# A helical minibinder against an Mrr domain from Thermofilum

The site on this target poses a problem of mixed chemistry. A helix displays a largely nonpolar face of leucine, isoleucine and alanine, bordered by loops and strands that carry both greasy side chains and polar groups. A binder has to shield the nonpolar surface from water without leaving those polar groups buried and unpaired.

The target is a type IV restriction endonuclease Mrr domain-containing protein from Thermofilum sp., or possibly a single domain of it.

Target sequence: MVADLSPLYAVKATLEKSGFKVLENPTIRGLSGFEHGFDFVAIKEGRRIAISIKRAEPLPIALELAKALDVEDEVIIAVYGTLPFGLQAPGNKGRVKLVEFLEASELEEKLLDALA

Starting binder, a 93-residue minibinder: MSEEEIFALLIKEVLKTMLLKRAEEIGRESVEEGETVEEAREKMEEIKDKIFNLVEKMFDFENLNEFKDEFYKETYKELKEEVDKGVEKYASS

Here is the predicted structure of the unmutated complex.
């Protein structure tokens, strides 16, 4: 199905290809004390990035952004679909990034851009 | 009401719920650690400031900032009250 392994595989493969150690289905304790689950945590040379794949729908994205605002880690949200408005952090140093995709084949290039 | 406003409201409610739970915990923990209510409130303020700083970096200041201003005012007052409730609950047990 659309939520099958293709997007998850593409994300994991891209992270590993970039030299990250990848943890699957990790949790991170937020500043609020809540434990937040992500699809991956990628670790490389003191850099830690939480990554999740979400559909481009208001509730899933709002929940994921709230989680991202409760942790101090870098967060990448791979969004399947197109959001009606931009939520990119202003400027050049967004700790929380939204990466929109319509096909899993787009994820390698878009994730590499977000990782740079 | 636009999709942006609905979305901002959803984020506001989720963040507020998380922060209120933490504020109550900080209040309770302050009694165990021998801290004053003022010290507990300062700890809560530090957490709030970190999260609000992240919110500031995510949202366009001009288009969504009425949401941010009201969110900050309402949440700040409620967080202080929730810290006090945490202190009172523990101290009375």
């Amino acid at each position: 199905m659309v939520a099958d392994l293709s997007p998850l595989y593409a994300v994991k493969a891209t992270l590993e290809k970039s030299g990250f150690k990848v943890l699957e289905n990790p949790t991170i304790r937020g500043l609020s004390g809540f434990e937040h689950g992500f699809d991956f945590v990628a670790i490389k040379e003191g850099r830690r990035i939480a990554i999740s794949i979400k559909r481009a729908e208001p509730l899933p994205i709002a929940l994921e952004l709230a989680k991202a605002l409760d942790v101090e880690d870098e967060v990448i949200i791979a969004v399947y679909g197109t959001l009606p408005f931009g939520l990119q952090a202003p400027g050049n140093k967004g700790r929380v990034k939204l990466v929109e995709f319509l096909e899993a084949s787009e994820l390698e290039e878009k994730l590499l851009d977000a990782l740079a | 009401m636009s999709e942006e406003e609905i979305f901002a409201l959803l984020i506001k409610e989720v963040l507020k719920t998380m922060l209120l739970k933490r504020a109550e915990e900080i209040g309770r923990e302050s009694v165990e650690e021998g801290e004053t209510v003022e010290e507990a409130r300062e700890k809560m303020e530090e957490i709030k400031d970190k999260i609000f700083n992240l919110v500031e970096k995510m949202f366009d200041f001009e288009n969504l900032n009425e949401f941010k201003d009201e969110f900050y005012k309402e949440t700040y007052k409620e967080l202080k009250e929730e810290v006090d409730k945490g202190v009172e609950k523990y101290a009375s047990s």

All structures and outcomes here come from structure prediction, and none has been measured.

In the starting model, binder helix 1 lays F7, L10, I11, V14, L15 and M18 along the target helix that runs from P58 to D70. Binder K21 and R22 reach target F34 and S32. On helix 2, binder L54 and M58 meet target L69, and binder K50 forms a salt bridge with target E72. Each mutant is built on the baseline, the best design so far, and is compared with it. Replacements always refer to the binder.

## The end of helix 2

The first mutant combines M58Q and S93N, and its predicted affinity is higher. Binder M58, on helix 2, rests against target L69 and V96. Glutamine keeps those contacts and adds a hydrogen bond to the V96 backbone, which its amide is far better equipped to form than methionine's thioether. Binder position 93, at the C terminus, makes no lasting contact as either serine or asparagine. Q58 is thus the likelier cause, although the pair is never separated. Both replacements enter the baseline.

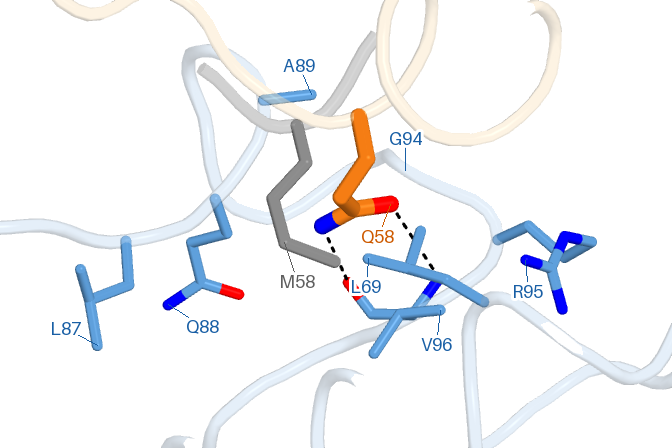
Close-up of M58Q near target L69, R95 and V96, with the old side chain gray, the new one orange and target residues blue. Throughout, dashed lines are the polar contacts of just the one model drawn; the text follows the consensus of the predictions, so the two can differ.

## Around the target's nonpolar helix

I11L leaves predicted affinity about level. On helix 1, binder I11 touches target A62 and L65, and leucine extends this to A66 and L69. Meanwhile binder F7 shifts toward target A62 and L65 and away from P58 and P84. The contacts seem to be redistributed with no net benefit, and the baseline keeps I11.

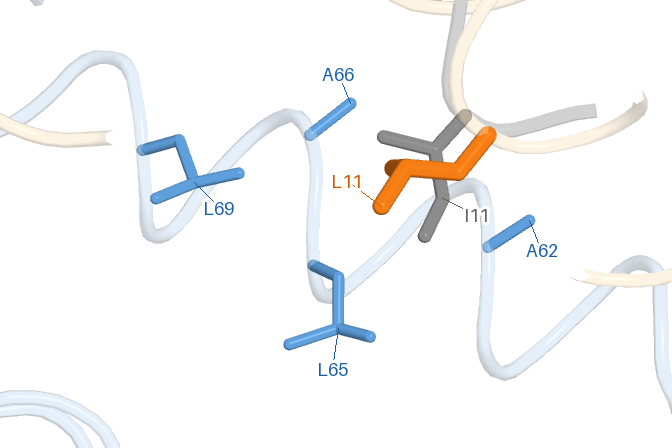
I11L shown with target A62, L65, A66 and L69.

With F59L, the prediction is essentially a tie. Binder F59, in the loop after helix 2, covers target L65 and L69, while the smaller leucine reaches only L69. Binder L54 also loses touch with target R95. A nonpolar contact with L69 may be enough at this position. F59 stays.

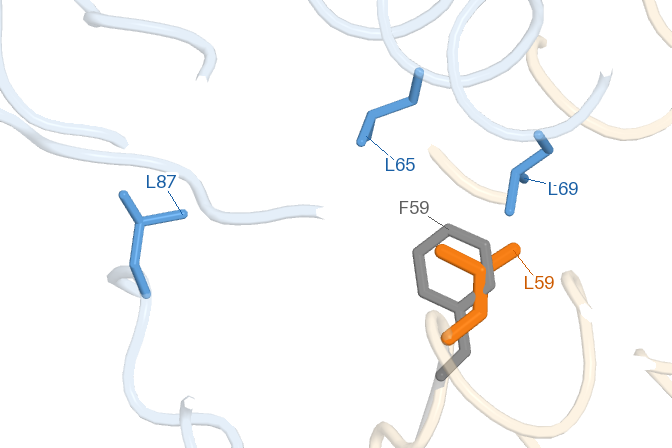
F59L shown with target L65, L69 and L87.

E3S performs much like the baseline in silico. Binder E3, near the start of helix 1, leans on target P84 and F85, whereas the short serine only grazes F85. The neighboring binder E4 loses its F85 contact too. These peripheral contacts appear to be worth little, and the replacement is not adopted.

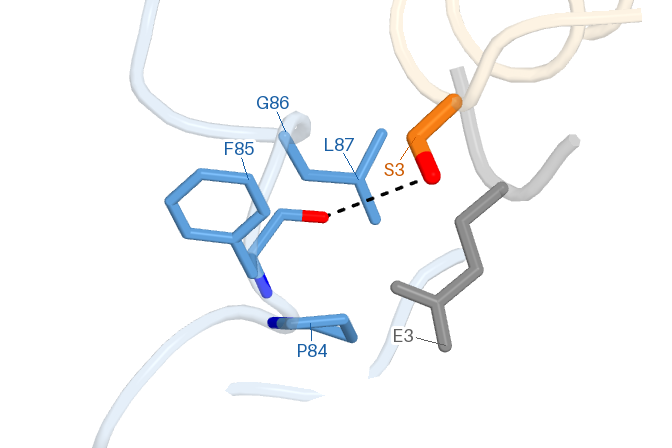
E3S beside the target loop containing P84, F85 and L87.

F7M is expected neither to help nor to hurt. Binder F7 sits among target P58, I61, L83, P84 and L87, where the helix meets a loop. Methionine retains P58, I61 and L87, and farther along the interface binder R22 loses its hydrogen bond to the target S32 backbone. A flexible nonpolar chain apparently serves about as well as a ring here. The baseline keeps F7.

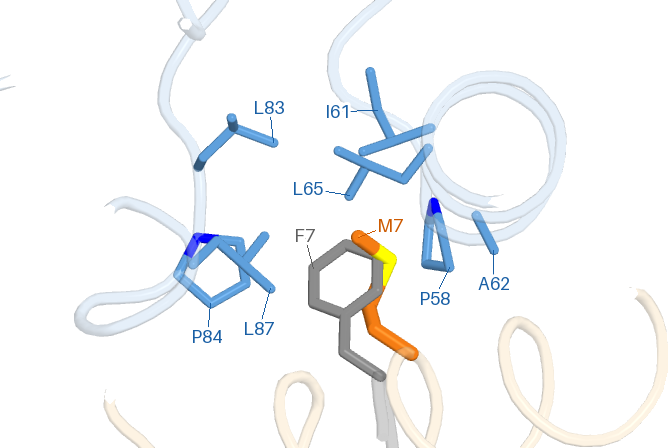
F7M among target P58, I61, L83, P84 and L87.

For F7W, predicted affinity is again about unchanged. The larger indole keeps target I61 and L83 and reaches L65, but gives up P58, P84 and L87. Together with the methionine result, this suggests an accommodating patch that accepts bulky side chains in several arrangements. Tryptophan is not carried forward.

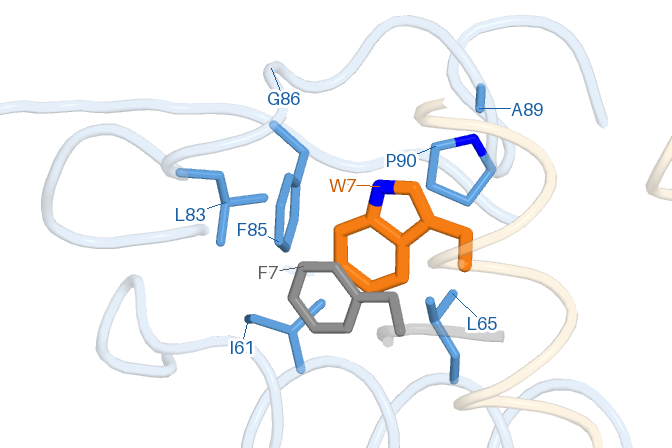
F7W shown with target I61, L65, L83 and F85.

The double mutant V14I with M18F comes out even in the prediction. Both positions lie on helix 1. Binder V14 touches target L63 and A66, and isoleucine adds A62. Binder M18 meets target F34 and D70, and phenylalanine spreads farther to S32, H36, A66 and K67. However, binder R22 loses its hydrogen bond to the target S32 backbone. Much of the newly covered surface is polar, which may limit what a hydrocarbon ring can gain. Neither replacement is kept.

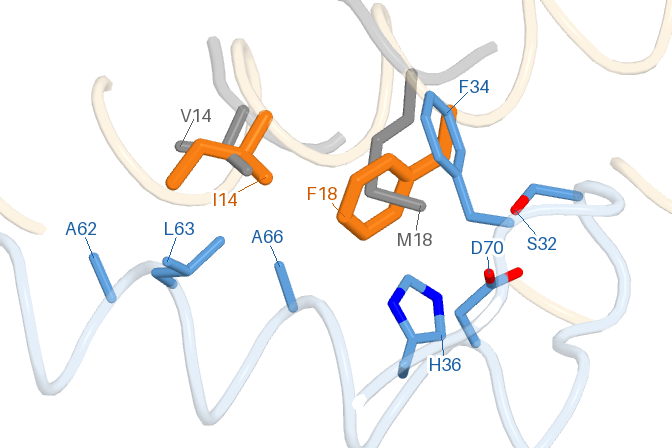
V14I and M18F shown with target F34, H36, A62, L63, A66 and D70.

## Helix 2 along target L31 and R95

I47S underperforms in silico by a wide margin. Binder I47, on helix 2, only brushes target L31 and S32, yet with serine the complex can no longer be placed with confidence. Such light contact does not explain so large an effect. One possibility is that isoleucine supports the binder's own helix packing, which a small polar side chain would do poorly. I47 stays.

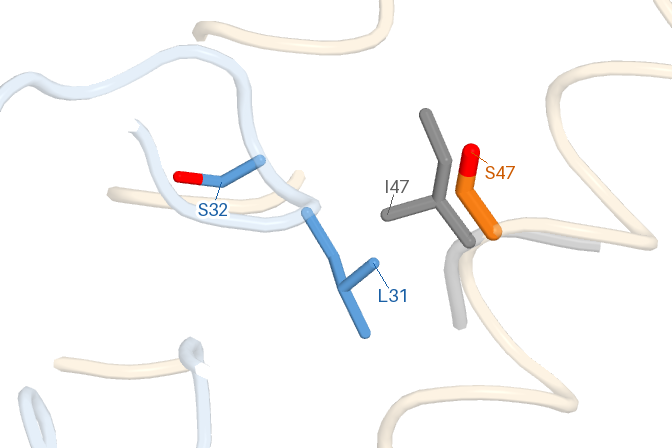
I47S beside target L31 and S32.

L54Q comes out ahead in the prediction. Binder L54, also on helix 2, lies against target L69 and R95. Glutamine still touches L69 and now forms a hydrogen bond with R95. Its side chain seems to suit a boundary between nonpolar and polar surface, with methylene groups to offer the leucine and an amide to offer the arginine. As a single replacement, it can take the credit, and Q54 joins the baseline.

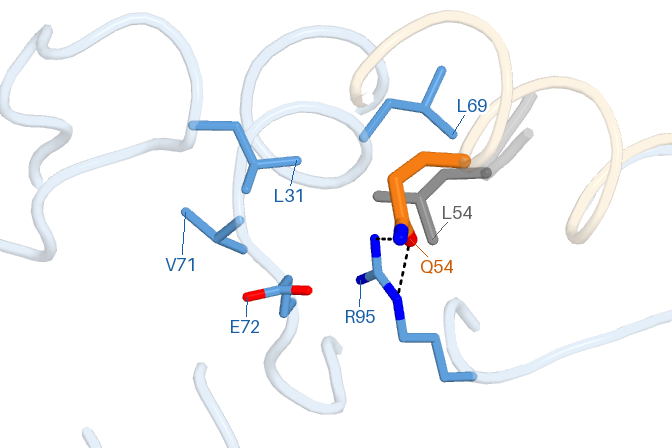
L54Q shown with target L69, V71, E72 and R95.

I47L together with Q54L is expected to hurt severely. At binder position 47, contact moves from target S32 to L31. At position 54, leucine keeps target L69 but forfeits the hydrogen bond to R95. Undoing the previous gain plausibly accounts for part of the drop, and leucine's different branching at 47 may add to it. I47L is never tested alone, so its share is uncertain. The baseline retains I47 and Q54.

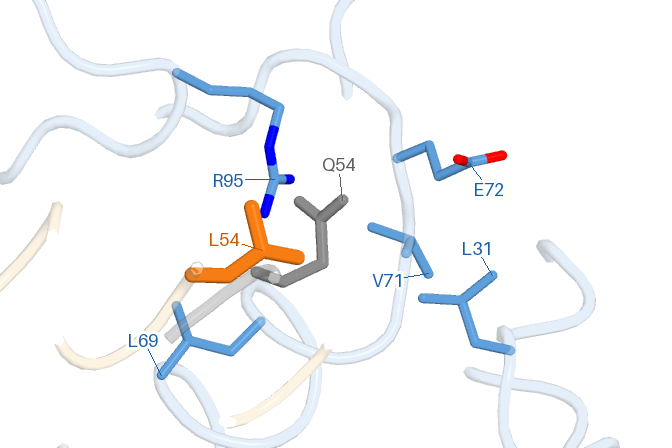
Q54L shown with target L31, L69, E72 and R95.

## The loop after helix 2

Pairing D60P with F61Y makes no appreciable difference to predicted affinity. Neither original binder residue stays in contact with the target. Proline is likewise out of contact, and tyrosine only skims target Q88, A89 and P90. This stretch of loop seems too peripheral for a stiffer backbone and an extra hydroxyl to matter much. Both replacements are set aside.

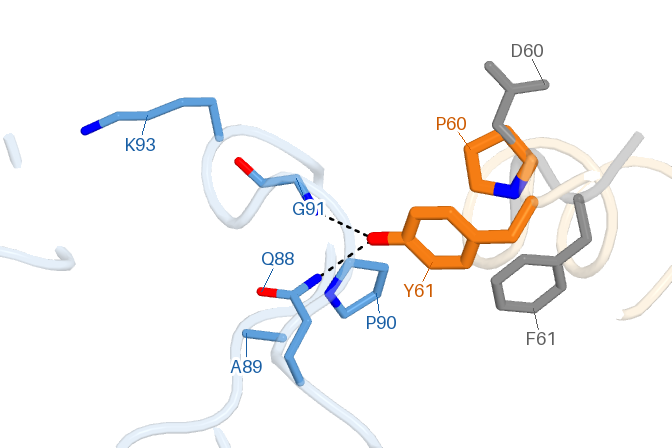
D60P and F61Y near target Q88, A89 and P90.

## Helix 1 and the margins of the site

I11L, now made on a baseline that carries Q54, outperforms it in silico. Binder I11 touches target A62 and L65, while leucine in this model touches only A62. Binder V14 loses target A66, and binder Q58 gains a hydrogen bond to the target R95 backbone.

The local contacts do not explain the gain. Leucine may let the binder settle in a way that favors the polar contacts on helix 2. Because the same replacement was neutral alongside L54, its value appears to depend on the rest of the design. L11 is carried forward.

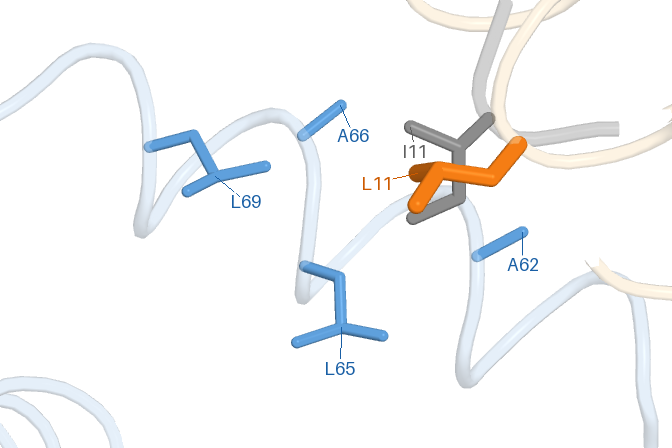
I11L shown with target A62, L65, A66 and L69.

E3K comes out neither ahead nor behind in the prediction. Lysine rests on target P84 and F85 just as glutamate does, and neither forms a salt bridge with the target. With serine also tolerated, charge and length both seem unimportant at this end of helix 1. The baseline keeps E3.

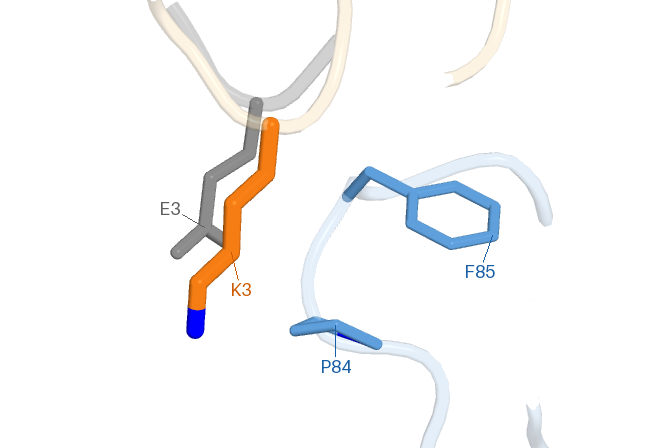
E3K beside target P84 and F85.

Predicted affinity holds steady with F7Y. In this baseline, binder F7 contacts target P58, I61, A62, L65 and F85. Tyrosine keeps P58 and I61, trades the others for E57, L83, P84 and L87, and forms a hydrogen bond to the A56 backbone. At the same time binder L10, L11 and V14 all lose target A62. The new bond may be offset by poorer coverage of the helix face, and F7 remains.

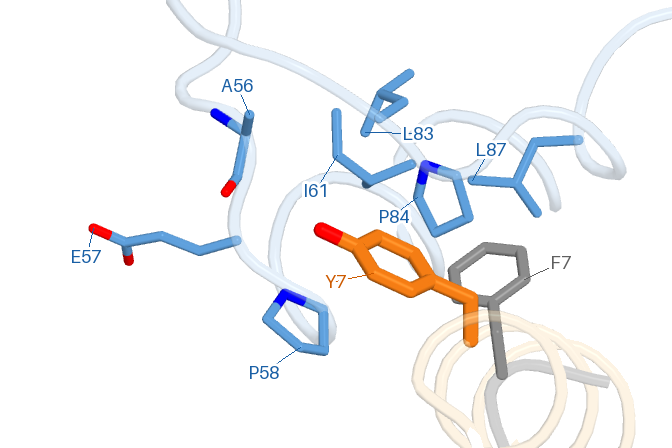
F7Y shown with target A56, E57, P58, I61, L83 and L87.

K21E is expected to have little effect. Binder K21, farther along helix 1, lies against target F34, and glutamate does the same. Since reversing the charge is tolerated, the contact probably relies on the aliphatic stem that both side chains share. The replacement is not kept.

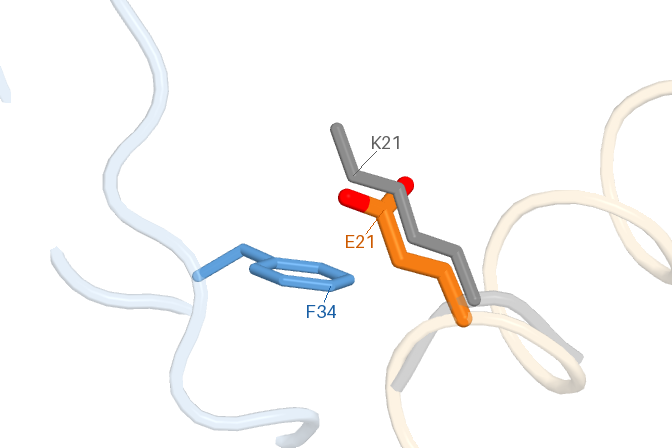
K21E beside target F34.

F59I matches the baseline in silico. Binder F59 here touches target L69, A89 and P90, while isoleucine keeps L69, picks up L65 and lets go of the target loop. Phenylalanine, leucine and isoleucine all preserve the L69 contact, which may be why they are interchangeable in these models. F59 stays.

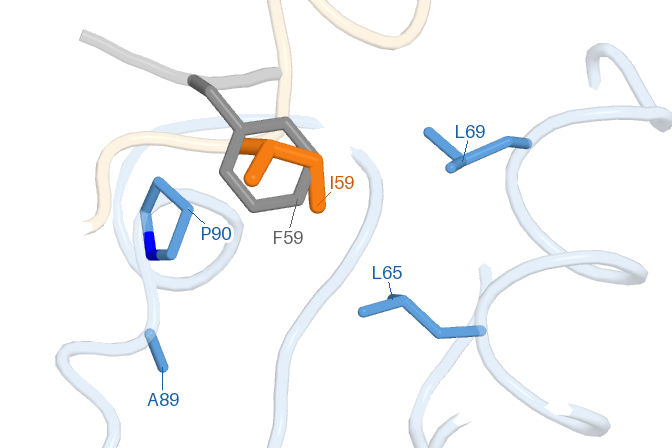
F59I shown with target L65, L69, A89 and P90.

## Positions away from the contact surface

For Y76K, predicted affinity is higher. Binder position 76 lies on helix 3, and neither tyrosine nor lysine engages the target. Elsewhere, binder Q58 gains contact with target G94, while binder L11, L15 and F59 lose target A62, L69 and A89, respectively. These shifts offer no clear explanation. An indirect effect on the binder's fold or surface charge is possible. K76 enters the baseline.

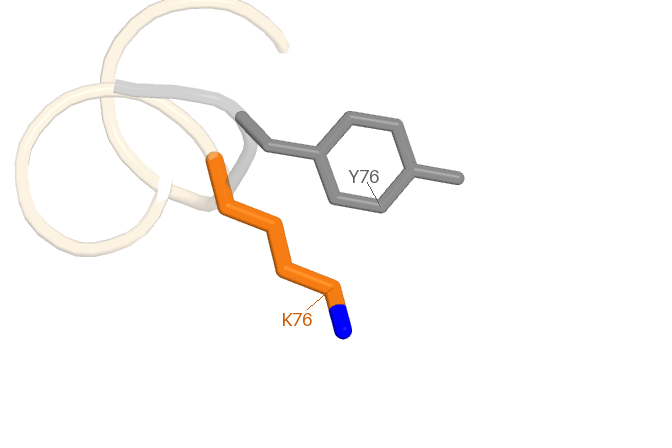
Close-up of Y76K, with no target residue near enough to be drawn.

N63D comes out behind in the prediction. This binder loop position is out of contact with the target as either asparagine or aspartate. Binder L11 moves from target L69 to A62, and binder L15 regains target L69, but this exchange does not account for the loss. The added negative charge might disturb the loop. The baseline keeps N63.

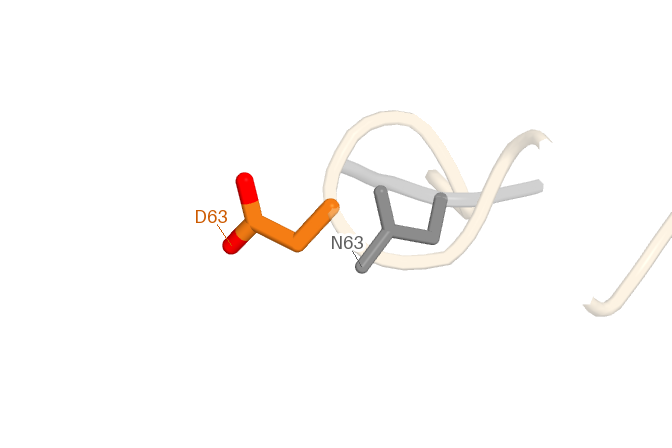
Close-up of N63D, which has no target residue close enough to appear.

## The resulting design and what the site favors

The best design overall is the Y76K mutant, which carries I11L, L54Q, M58Q, Y76K and S93N. It far outperforms the starting binder in silico, and its interface is modelled with confidence.

Final binder sequence: MSEEEIFALLLKEVLKTMLLKRAEEIGRESVEEGETVEEAREKMEEIKDKIFNQVEKQFDFENLNEFKDEFYKETKKELKEEVDKGVEKYASN

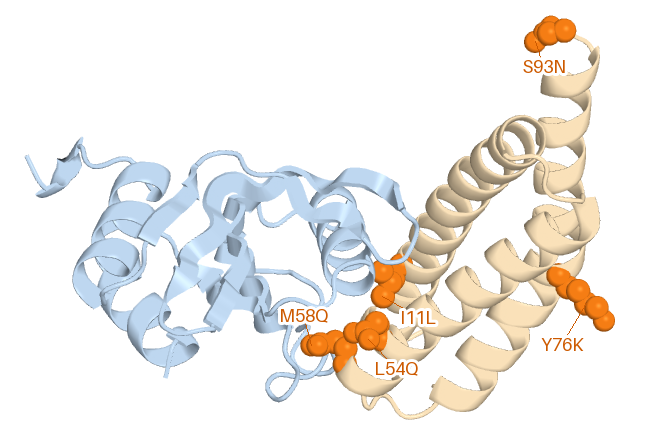
The whole final complex, with the target pale blue, the binder pale orange and side chains that differ from the start shown as orange spheres.

The predictions favor a nonpolar stripe on binder helix 1, formed by F7, L10, L11, V14, L15 and M18, covering the target helix from P58 to D70. Position 7 accepts a range of large, mostly nonpolar side chains. Leucine is preferred at 11, though only once Q54 is present. Binder position 59 does equally well with any of the tested hydrophobic residues against target L69, and positions 3 and 21 tolerate either charge.

Beside that stripe, the models favor side chains that can both lie against target L69 and form hydrogen bonds. Binder Q54 pairs with target R95. Binder Q58, though never tested alone, bonds in the final model to the backbone of target P90, G91, R95 and V96. Away from the interface, lysine at binder position 76 is favored for reasons the contacts leave open.

The predictions argue against serine at binder position 47, a return to leucine at 54 and aspartate at 63. Isoleucine is the safest choice at 47, since both mutants that replace it fall far behind. Extra bulk at 7, or at 14 and 18 together, brings no predicted benefit, so covering more of this target does not by itself make a better design.